Researcher: The target is a MobA-like NTP transferase domain-containing protein: MSRPVGILLAAGQSRRFGSDKLLQPLPDGTPLALAAAENLRLALPETVAVVAKADGAVAGLLRAAGIPVVVNPGAEAGMGTSIACGVRARDSAAGWVIALADMPFIRPETIAAIAATLVDEHVIGAPAYAGKRGHPVGFGAAYRDALLKLDGDVGARGIVQAHAHRLRRVPTDDPGVLRDIDRPEDFQNLHRWRRSG

The starting minibinder is: MSEEEKKRFVAALIALYIEFLLIRKSWEKTGDYEEFMRRLEELLEKIERVFEEFGETGEGFSRGFLRRIAELREEMRRRRQ

Computed backbone of the complex, before any changes:
């Protein structure tokens, strides 16, 4: 059975953390970006990561873990350029599930549920936890050209807003869909969180 | 720790984690228990030197990494006997 492609956005920098955030180890010792990548790959075996530098430590880490990378040299222009970069690398896929490298706690079954909505190529799928829409966001194949044209900081929000009637919210009990790691102190409160492994 | 020292420390940790992944991959391909344990012990010695250089004693960021390696080491001992 064909599945959508997972696209891990690992080219951004945190203004509060700097470029080292994605390399910081979680309590179990796994670097942040690798934890996010492994959850995505468990749900979507065809997963590719978008990185800013071909020879950077994030790229080296992900390659050593067996995760293919593509390089977005224009990553500083915004997240939309990284989404377009990832979609271009797999532009004939049945759909794309866009995941953020700083969100390591999204369960693989949540990701799989989002991917399952994309059997309808016109659907945009997203999880909802406690009434709030979270990540990852899945796009059916009909959105290929719109995703390829993205070039701004806001990512795919404009596509989602323009197609709100196509948005399928998938209820979940997974709080990880709302939990990003943005500040150094966010690492200090992580021992209550566990990763699937 | 200065920002430059923190960057060097994180870079050193990532290099050690990459080596760990390569040791694990080699074990998965060969099944050579003695080679795996030898490389893992050498890795642990490298980790100790990095922590001594940067003043880390396994607190905070580093404790999980050491715990994961120790767990794998114990698992491999159980598999041998």
């Amino acid at each position: 059975m064909s599945r959508p492609v997972g696209i891990l956005l690992a080219a951004g920098q945190s203004r509060r953390f700097g470029s080292d955030k994605l390399l910081q180890p979680l309590p179990d010792g796994t670097p942040l970006a690798l934890a996010a990548a492994e959850n995505l790959r468990l749900a979507l075996p065809e997963t590719v990561a978008v990185v800013a530098k071909a020879d950077g430590a994030v790229a080296g880490l992900l390659r050593a873990a067996g995760i293919p990378v593509v390089v977005n040299p224009g990553a500083e222009a915004g997240m939309g350029t990284s989404i377009a970069c990832g979609v271009r690398a797999r532009d004939s896929a049945a759909g794309w599930v866009i995941a953020l490298a700083d969100m390591p706690f999204i369960r693989p079954e949540t990701i799989a549920a989002i991917a399952a909505t994309l059997v309808d190529e016109h659907v945009i799928g997203a999880p909802a936890y406690a009434g709030k829409r979270g990540h990852p966001v899945g796009f059916g194949a009909a959105y290929r050209d719109a995703l390829l044209k993205l070039d701004g900081d806001v990512g795919a929000r404009g596509i989602v807003q323009a197609h709100a009637h196509r948005l399928r919210r998938v209820p979940t009990d997974d709080p990880g869909v709302l939990r990003d790691i943005d500040r150094p102190e966010d690492f200090q409160n992580l021992h209550r969180w566990r990763r699937s492994g | 720790m200065s920002e430059e020292e923190k960057k060097r420390f994180v870079a050193a940790l990532i290099a050690l984690y990459i080596e760990f992944l390569l040791i694990r991959k080699s074990w998965e391909k060969t099944g050579d228990y003695e080679e795996f344990m030898r490389r893992l012990e050498e890795l642990l010695e490298k980790i100790e030197r990095v922590f001594e250089e940067f003043g880390e004693t396994g607190e905070g960021f580093s404790r999980g990494f050491l715990r994961r390696i120790a767990e794998l080491r114990e698992e491999m001992r159980r598999r041998r006997q």

Modeller: All structures, and all gains, losses or ties in binding, are computed rather than measured.

Researcher: Do F51K and F61Y together make this a weaker binder?

Modeller: Not weaker; stronger, in fact, by prediction. The starting design has no reliable placement on the target, and neither binder Lys51 in helix 2 nor Tyr61 in helix 3 makes steady contact, so the contacts leave the gain unexplained. This mutant becomes the baseline.

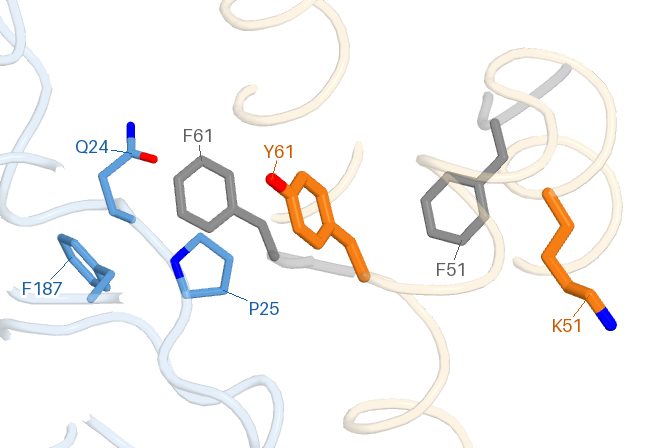
F51K and F61Y, with old side chains gray, new ones orange, and target Gln24, Pro25 and Phe187 blue. The close-ups each come from a single predicted structure, whose polar contacts are dashed; the text counts only contacts that most of the models share.

Researcher: Is F65R likely to harm binding?

Modeller: Yes, it is predicted to be very harmful. Binder Phe65 in helix 3 rests against target Gly29, while the arginine mutant has no dependable bound arrangement. A charged side chain may be a poor substitute for that nonpolar ring. Phe65 stays.

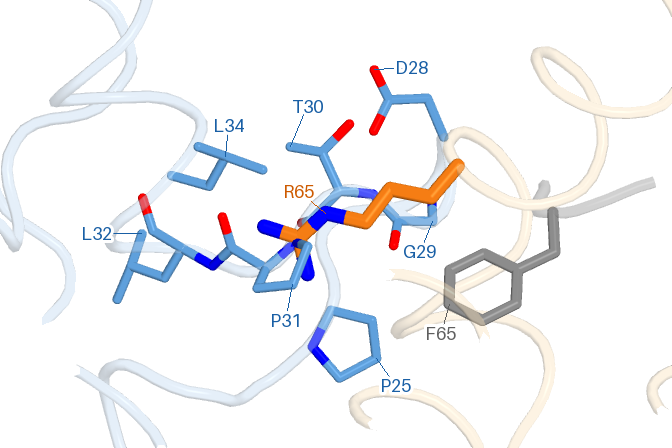
F65R laid onto the baseline's pose, near target Pro25, Asp28, Gly29 and Pro31.

Researcher: True or false: Y17W would outperform the baseline.

Modeller: True, by a large predicted margin. In helix 1, binder Tyr17 lies against target Thr30, Pro31 and Leu34. Tryptophan keeps those contacts and adds Gly29, both packing against it and hydrogen bonding to its backbone. Its broader ring and NH donor probably suit this loop. Elsewhere, binder Lys25 gains a hydrogen bond to the backbone of target Arg63, and binder Tyr61 meets target Pro27 and Gly29. Y17W is kept.

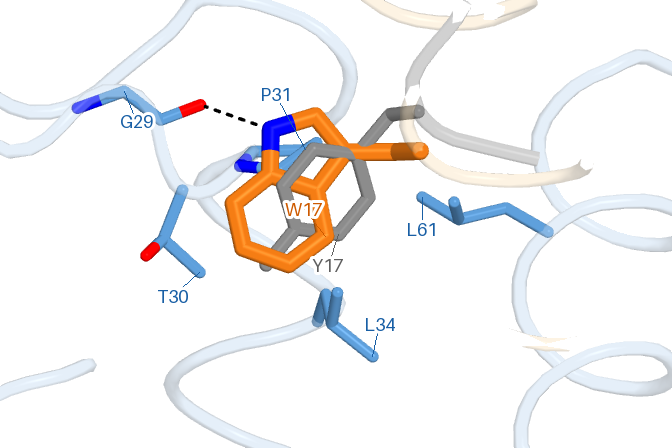
Y17W with target Gly29, Thr30, Pro31, Leu34 and Leu61.

Researcher: On this baseline, does F65R favour binding or disfavour it?

Modeller: It strongly disfavours predicted binding. Binder Phe65 now makes a backbone-to-backbone hydrogen bond with target Asp28, and the mutant again cannot be placed reliably. Arginine has the same backbone groups, so the cause presumably lies in the side chain, perhaps in how it supports helix 3. The mutation is dropped.

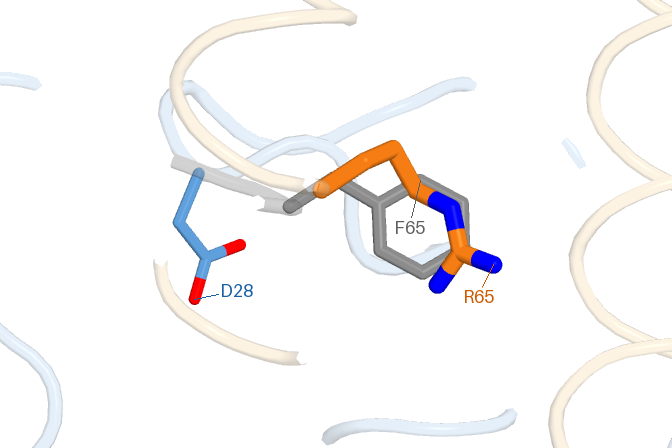
F65R beside target Asp28.

Researcher: Do I14V and G60K bring about stronger binding than the baseline's?

Modeller: Yes, stronger binding is predicted. Binder Ile14 in helix 1 contacts target Leu23 and Pro31, while the smaller valine keeps only Leu23. Binder position 60 in helix 3 just grazes target Pro27 as either glycine or lysine. These contacts don't explain the gain, and neither mutation can take sole credit. Both carry forward.

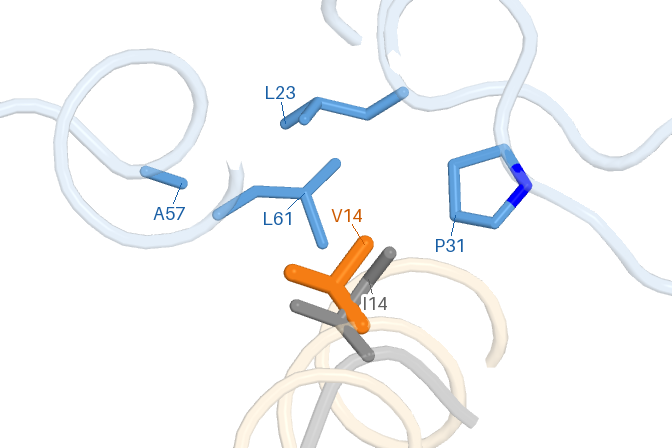
I14V with target Leu23, Pro31, Ala57 and Leu61.

Researcher: Does K7S weaken the binder's hold on the target?

Modeller: No, the predicted hold is equivalent. Binder Lys7 in helix 1 leans on target Gly18, and the shorter serine has no lasting contact, so that interaction seems dispensable. The baseline keeps Lys7.

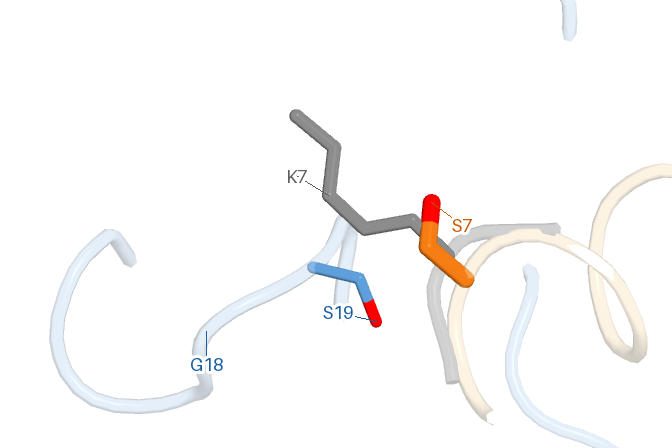
K7S near target Gly18 and Ser19.

Researcher: Are L13F and K60G likely to be harmful?

Modeller: No, they are expected to be neutral together. Binder Leu13 in helix 1 sits against target Pro25, and phenylalanine reaches Gly29 as well. Binder position 60, back to glycine, still only brushes target Pro27. There appears to be room for a ring at position 13, but neither mutation is adopted.

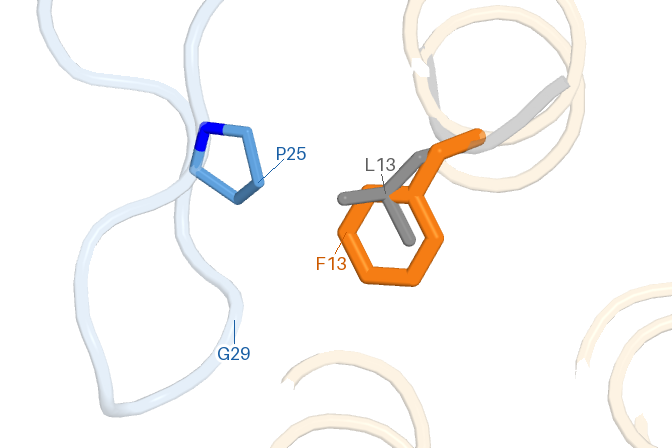
L13F with target Pro25 and Gly29.

Researcher: True or false: L21A would bind better than the baseline.

Modeller: False, it is predicted to fall far short. Binder Leu21 in helix 1 nestles among target Leu34, Ala64 and Ala65, a nonpolar patch formed by helices. With alanine, no trustworthy pose emerges, probably because a methyl group cannot fill that space. Leu21 stays.

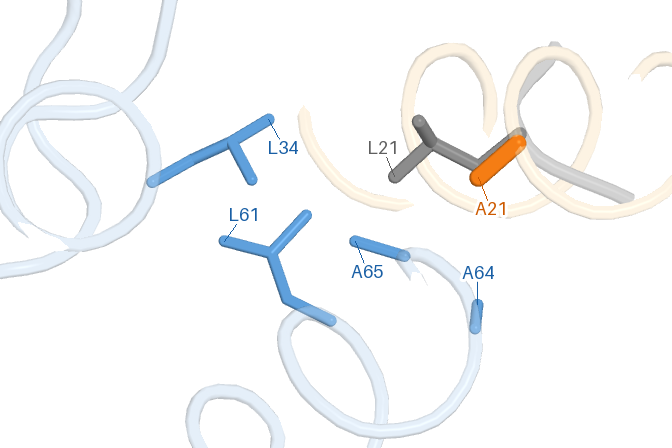
L21A with target Leu34, Leu61, Ala64 and Ala65.

Researcher: Does L13K favour binding or disfavour it?

Modeller: It heavily disfavours it in the prediction. Binder Leu13 packs against target Pro25, which lysine hardly reaches. Binder Tyr61 also loses target Pro25 and Leu26, and binder Lys25 loses its hydrogen bond to target Arg63. A charge beside this nonpolar stretch of loop may unsettle the wider interface. Leu13 is retained.

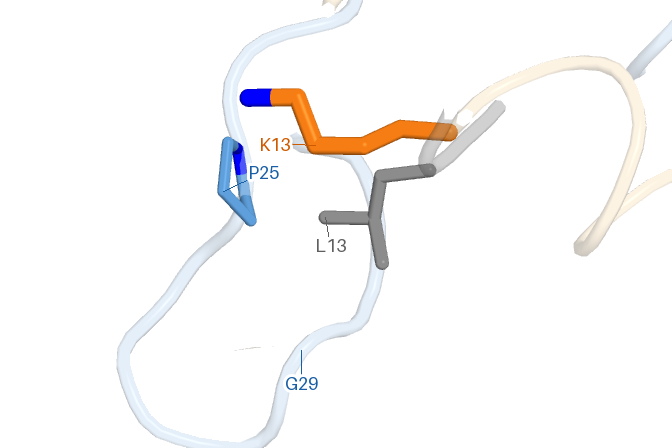
L13K with target Pro25 and Gly29.

Researcher: Do L21M and K25L produce stronger binding?

Modeller: No, modelled binding weakens sharply. Binder Met21 keeps leucine's contacts with target Ala64 and Ala65 but loses Leu34. One turn along helix 1, Leu25 cannot make lysine's hydrogen bond to the target Arg63 backbone and only skims Ala64. Either loss could matter, and both mutations are discarded.

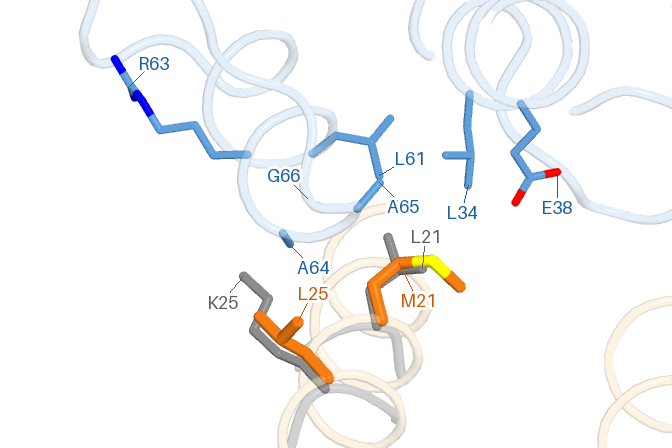
L21M and K25L with target Leu34, Arg63, Ala64 and Ala65.

Researcher: Would E3H make this a weaker binder?

Modeller: Not weaker, just equivalent, as computed. Binder Glu3, early in helix 1, has only a glancing contact with target Gly18, and histidine has no steady one. A like-charge approach between binder Arg68 and target Arg195 also disappears, without evident benefit. The baseline is unchanged.

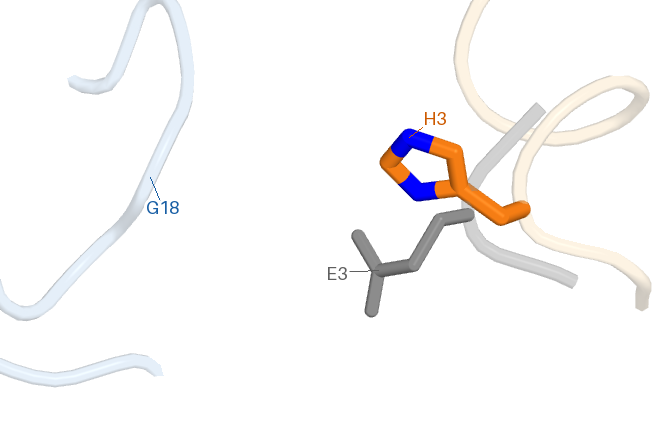
E3H near target Gly18.

Researcher: Are E3S and W17Q likely to hurt binding?

Modeller: Yes, the predicted harm is severe, and the mutant has no convincing placement. In the baseline, binder Glu3 scarcely meets target Gly18, whereas binder Trp17 covers target Gly29, Thr30, Pro31 and Leu34. Glutamine can donate a hydrogen bond but lacks that broad surface, a plausible cause that this pair doesn't isolate. Neither is kept.

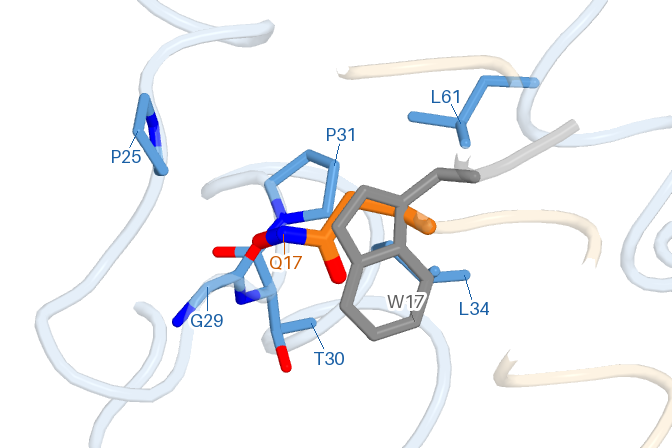
W17Q with target Gly29, Thr30, Pro31 and Leu34.

Researcher: True or false: L13Y would beat the baseline.

Modeller: False, the two are predicted to tie. Binder Tyr13 retains leucine's contact with target Pro25 and adds packing and a backbone hydrogen bond at Gly29, while binder Ile18 gains target Ala64. However, binder Tyr61 loses target Leu26 and Pro27, and binder Arg68 loses its salt bridge to target Glu38. Gains and losses may cancel. Leu13 stays.

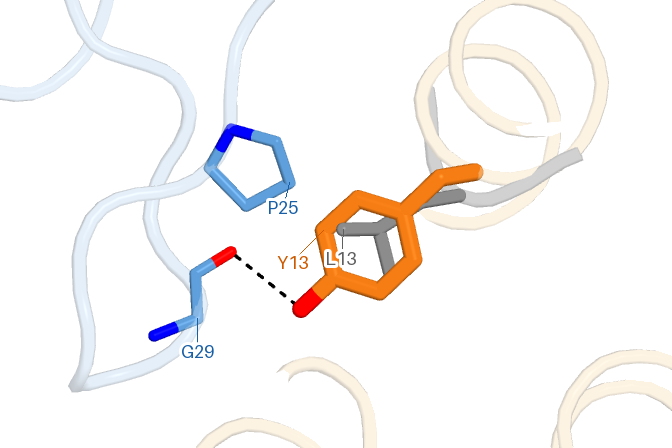
L13Y with target Pro25 and Gly29.

Researcher: Do I18A and L21Y favour binding or disfavour it?

Modeller: They greatly disfavour computed binding. Binder Ile18 in helix 1 rests on target Gly60 and Leu61, while alanine merely grazes Leu61 and Ala64. Binder Tyr21 keeps leucine's partners and adds a hydrogen bond to target Glu38, but binder Lys25 loses its bond to target Arg63. Thinner packing or a bulky ring shifting the helix could be responsible. Both are dropped.

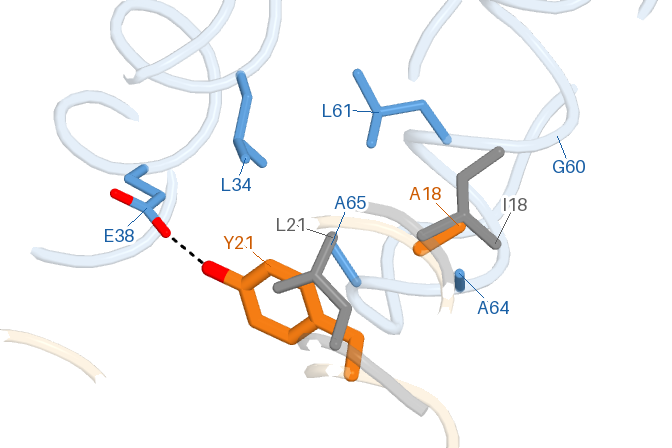
I18A and L21Y with target Leu34, Glu38, Gly60, Leu61, Ala64 and Ala65.

Researcher: Does K6W bring about stronger binding?

Modeller: Yes, predicted binding strengthens. Binder Lys6 in helix 1 has no stable target contact, whereas tryptophan hydrogen bonds to target Gln24 and lies against Pro25. Aromatic rings pair well with proline, so this probably extends the interface along the loop. K6W joins the baseline.

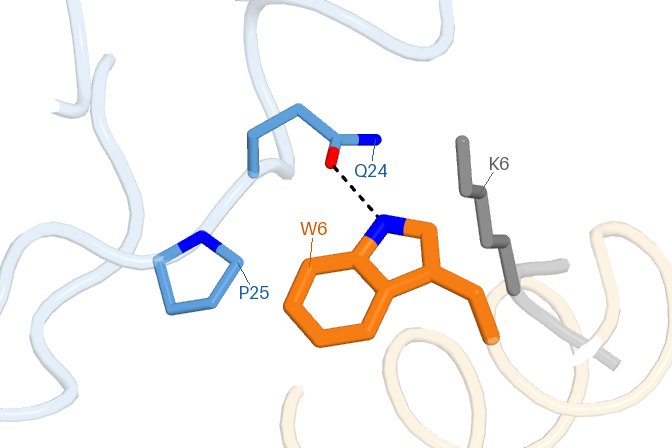
K6W with target Gln24 and Pro25.

Researcher: Is the Y61Q mutant a weaker binder?

Modeller: Yes, it is predicted to be weaker. From helix 3, binder Tyr61 spans target Pro25, Leu26, Pro27 and Gly29. Glutamine keeps only Pro25, suggesting that the ring's coverage of the loop matters. Tyr61 remains.

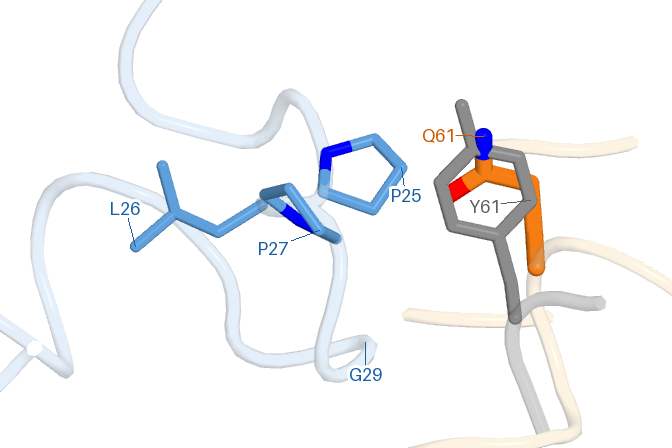
Y61Q with target Pro25, Leu26, Pro27 and Gly29.

Researcher: Are I18T and K25F likely to be harmful?

Modeller: No, the pair is modelled as neutral. Binder Thr18 trades isoleucine's packing for faint contacts with target Gly60, Leu61 and Ala64. Binder Phe25 replaces the hydrogen bond to target Arg63 with packing against Gly66, and binder Leu13 gains target Gly29. New packing may offset the losses. Neither mutation carries forward.

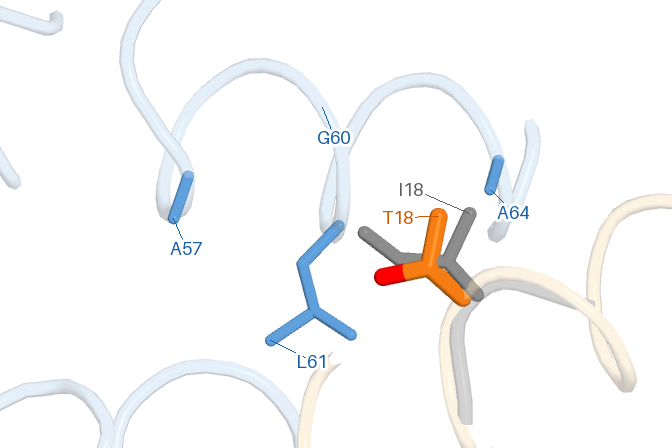
I18T with target Ala57, Gly60, Leu61 and Ala64.

Researcher: True or false: F36A would outperform the baseline.

Modeller: True, according to the prediction. Binder position 36 in helix 2 has no persistent target contact as phenylalanine or alanine. Binder Leu13 gains target Gly29, so the helices may settle differently, but direct contacts don't explain the improvement. F36A is kept.

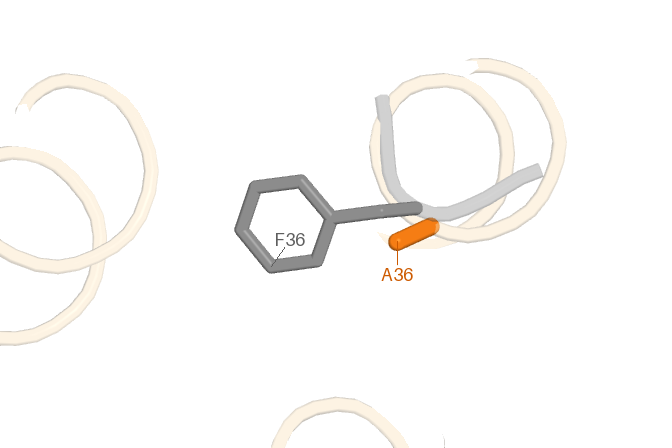
F36A, with no target residue close enough to be drawn.

Researcher: Which design is best overall?

Modeller: The one carrying K6W, I14V, Y17W, F36A, F51K, G60K and F61Y. It has a confidently modelled interface and is predicted to bind far better than the start: MSEEEWKRFVAALVALWIEFLLIRKSWEKTGDYEEAMRRLEELLEKIERVKEEFGETGEKYSRGFLRRIAELREEMRRRRQ

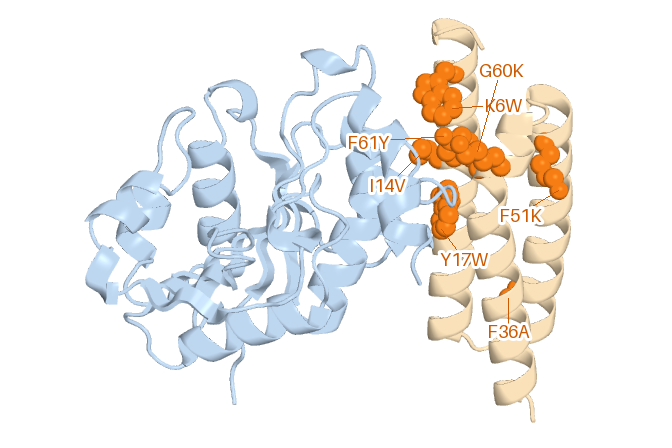
The final complex, with target pale blue, binder pale orange and side chains that differ from the start as orange spheres.

Researcher: What does this target want from a binder?

Modeller: The predictions favour aromatic and nonpolar coverage of the target stretch from Leu23 to Leu34. On the binder, Trp17 and Trp6 combine packing with hydrogen bonds, Tyr61 spreads across the loop, and Val10 and Val14 meet target Leu23. Binder position 13 accepts leucine, phenylalanine or tyrosine.

Against the helical patch of target Leu34, Ala64 and Ala65, they favour leucine at binder position 21, flanked by Ile18 and Leu22. Binder Arg68 forms a salt bridge with target Glu38, and binder Gly64 bonds to target Asp28 through their backbones. Binder Lys25 bonds to target Arg63, although Phe25 paired with Thr18 does about as well.

The predictions argue against lysine at binder position 13, alanine at 21, glutamine at 61 and arginine at 65, and against the pairs E3S with W17Q, L21M with K25L, and I18A with L21Y. They favour new hydrogen bonds where the surrounding packing is preserved.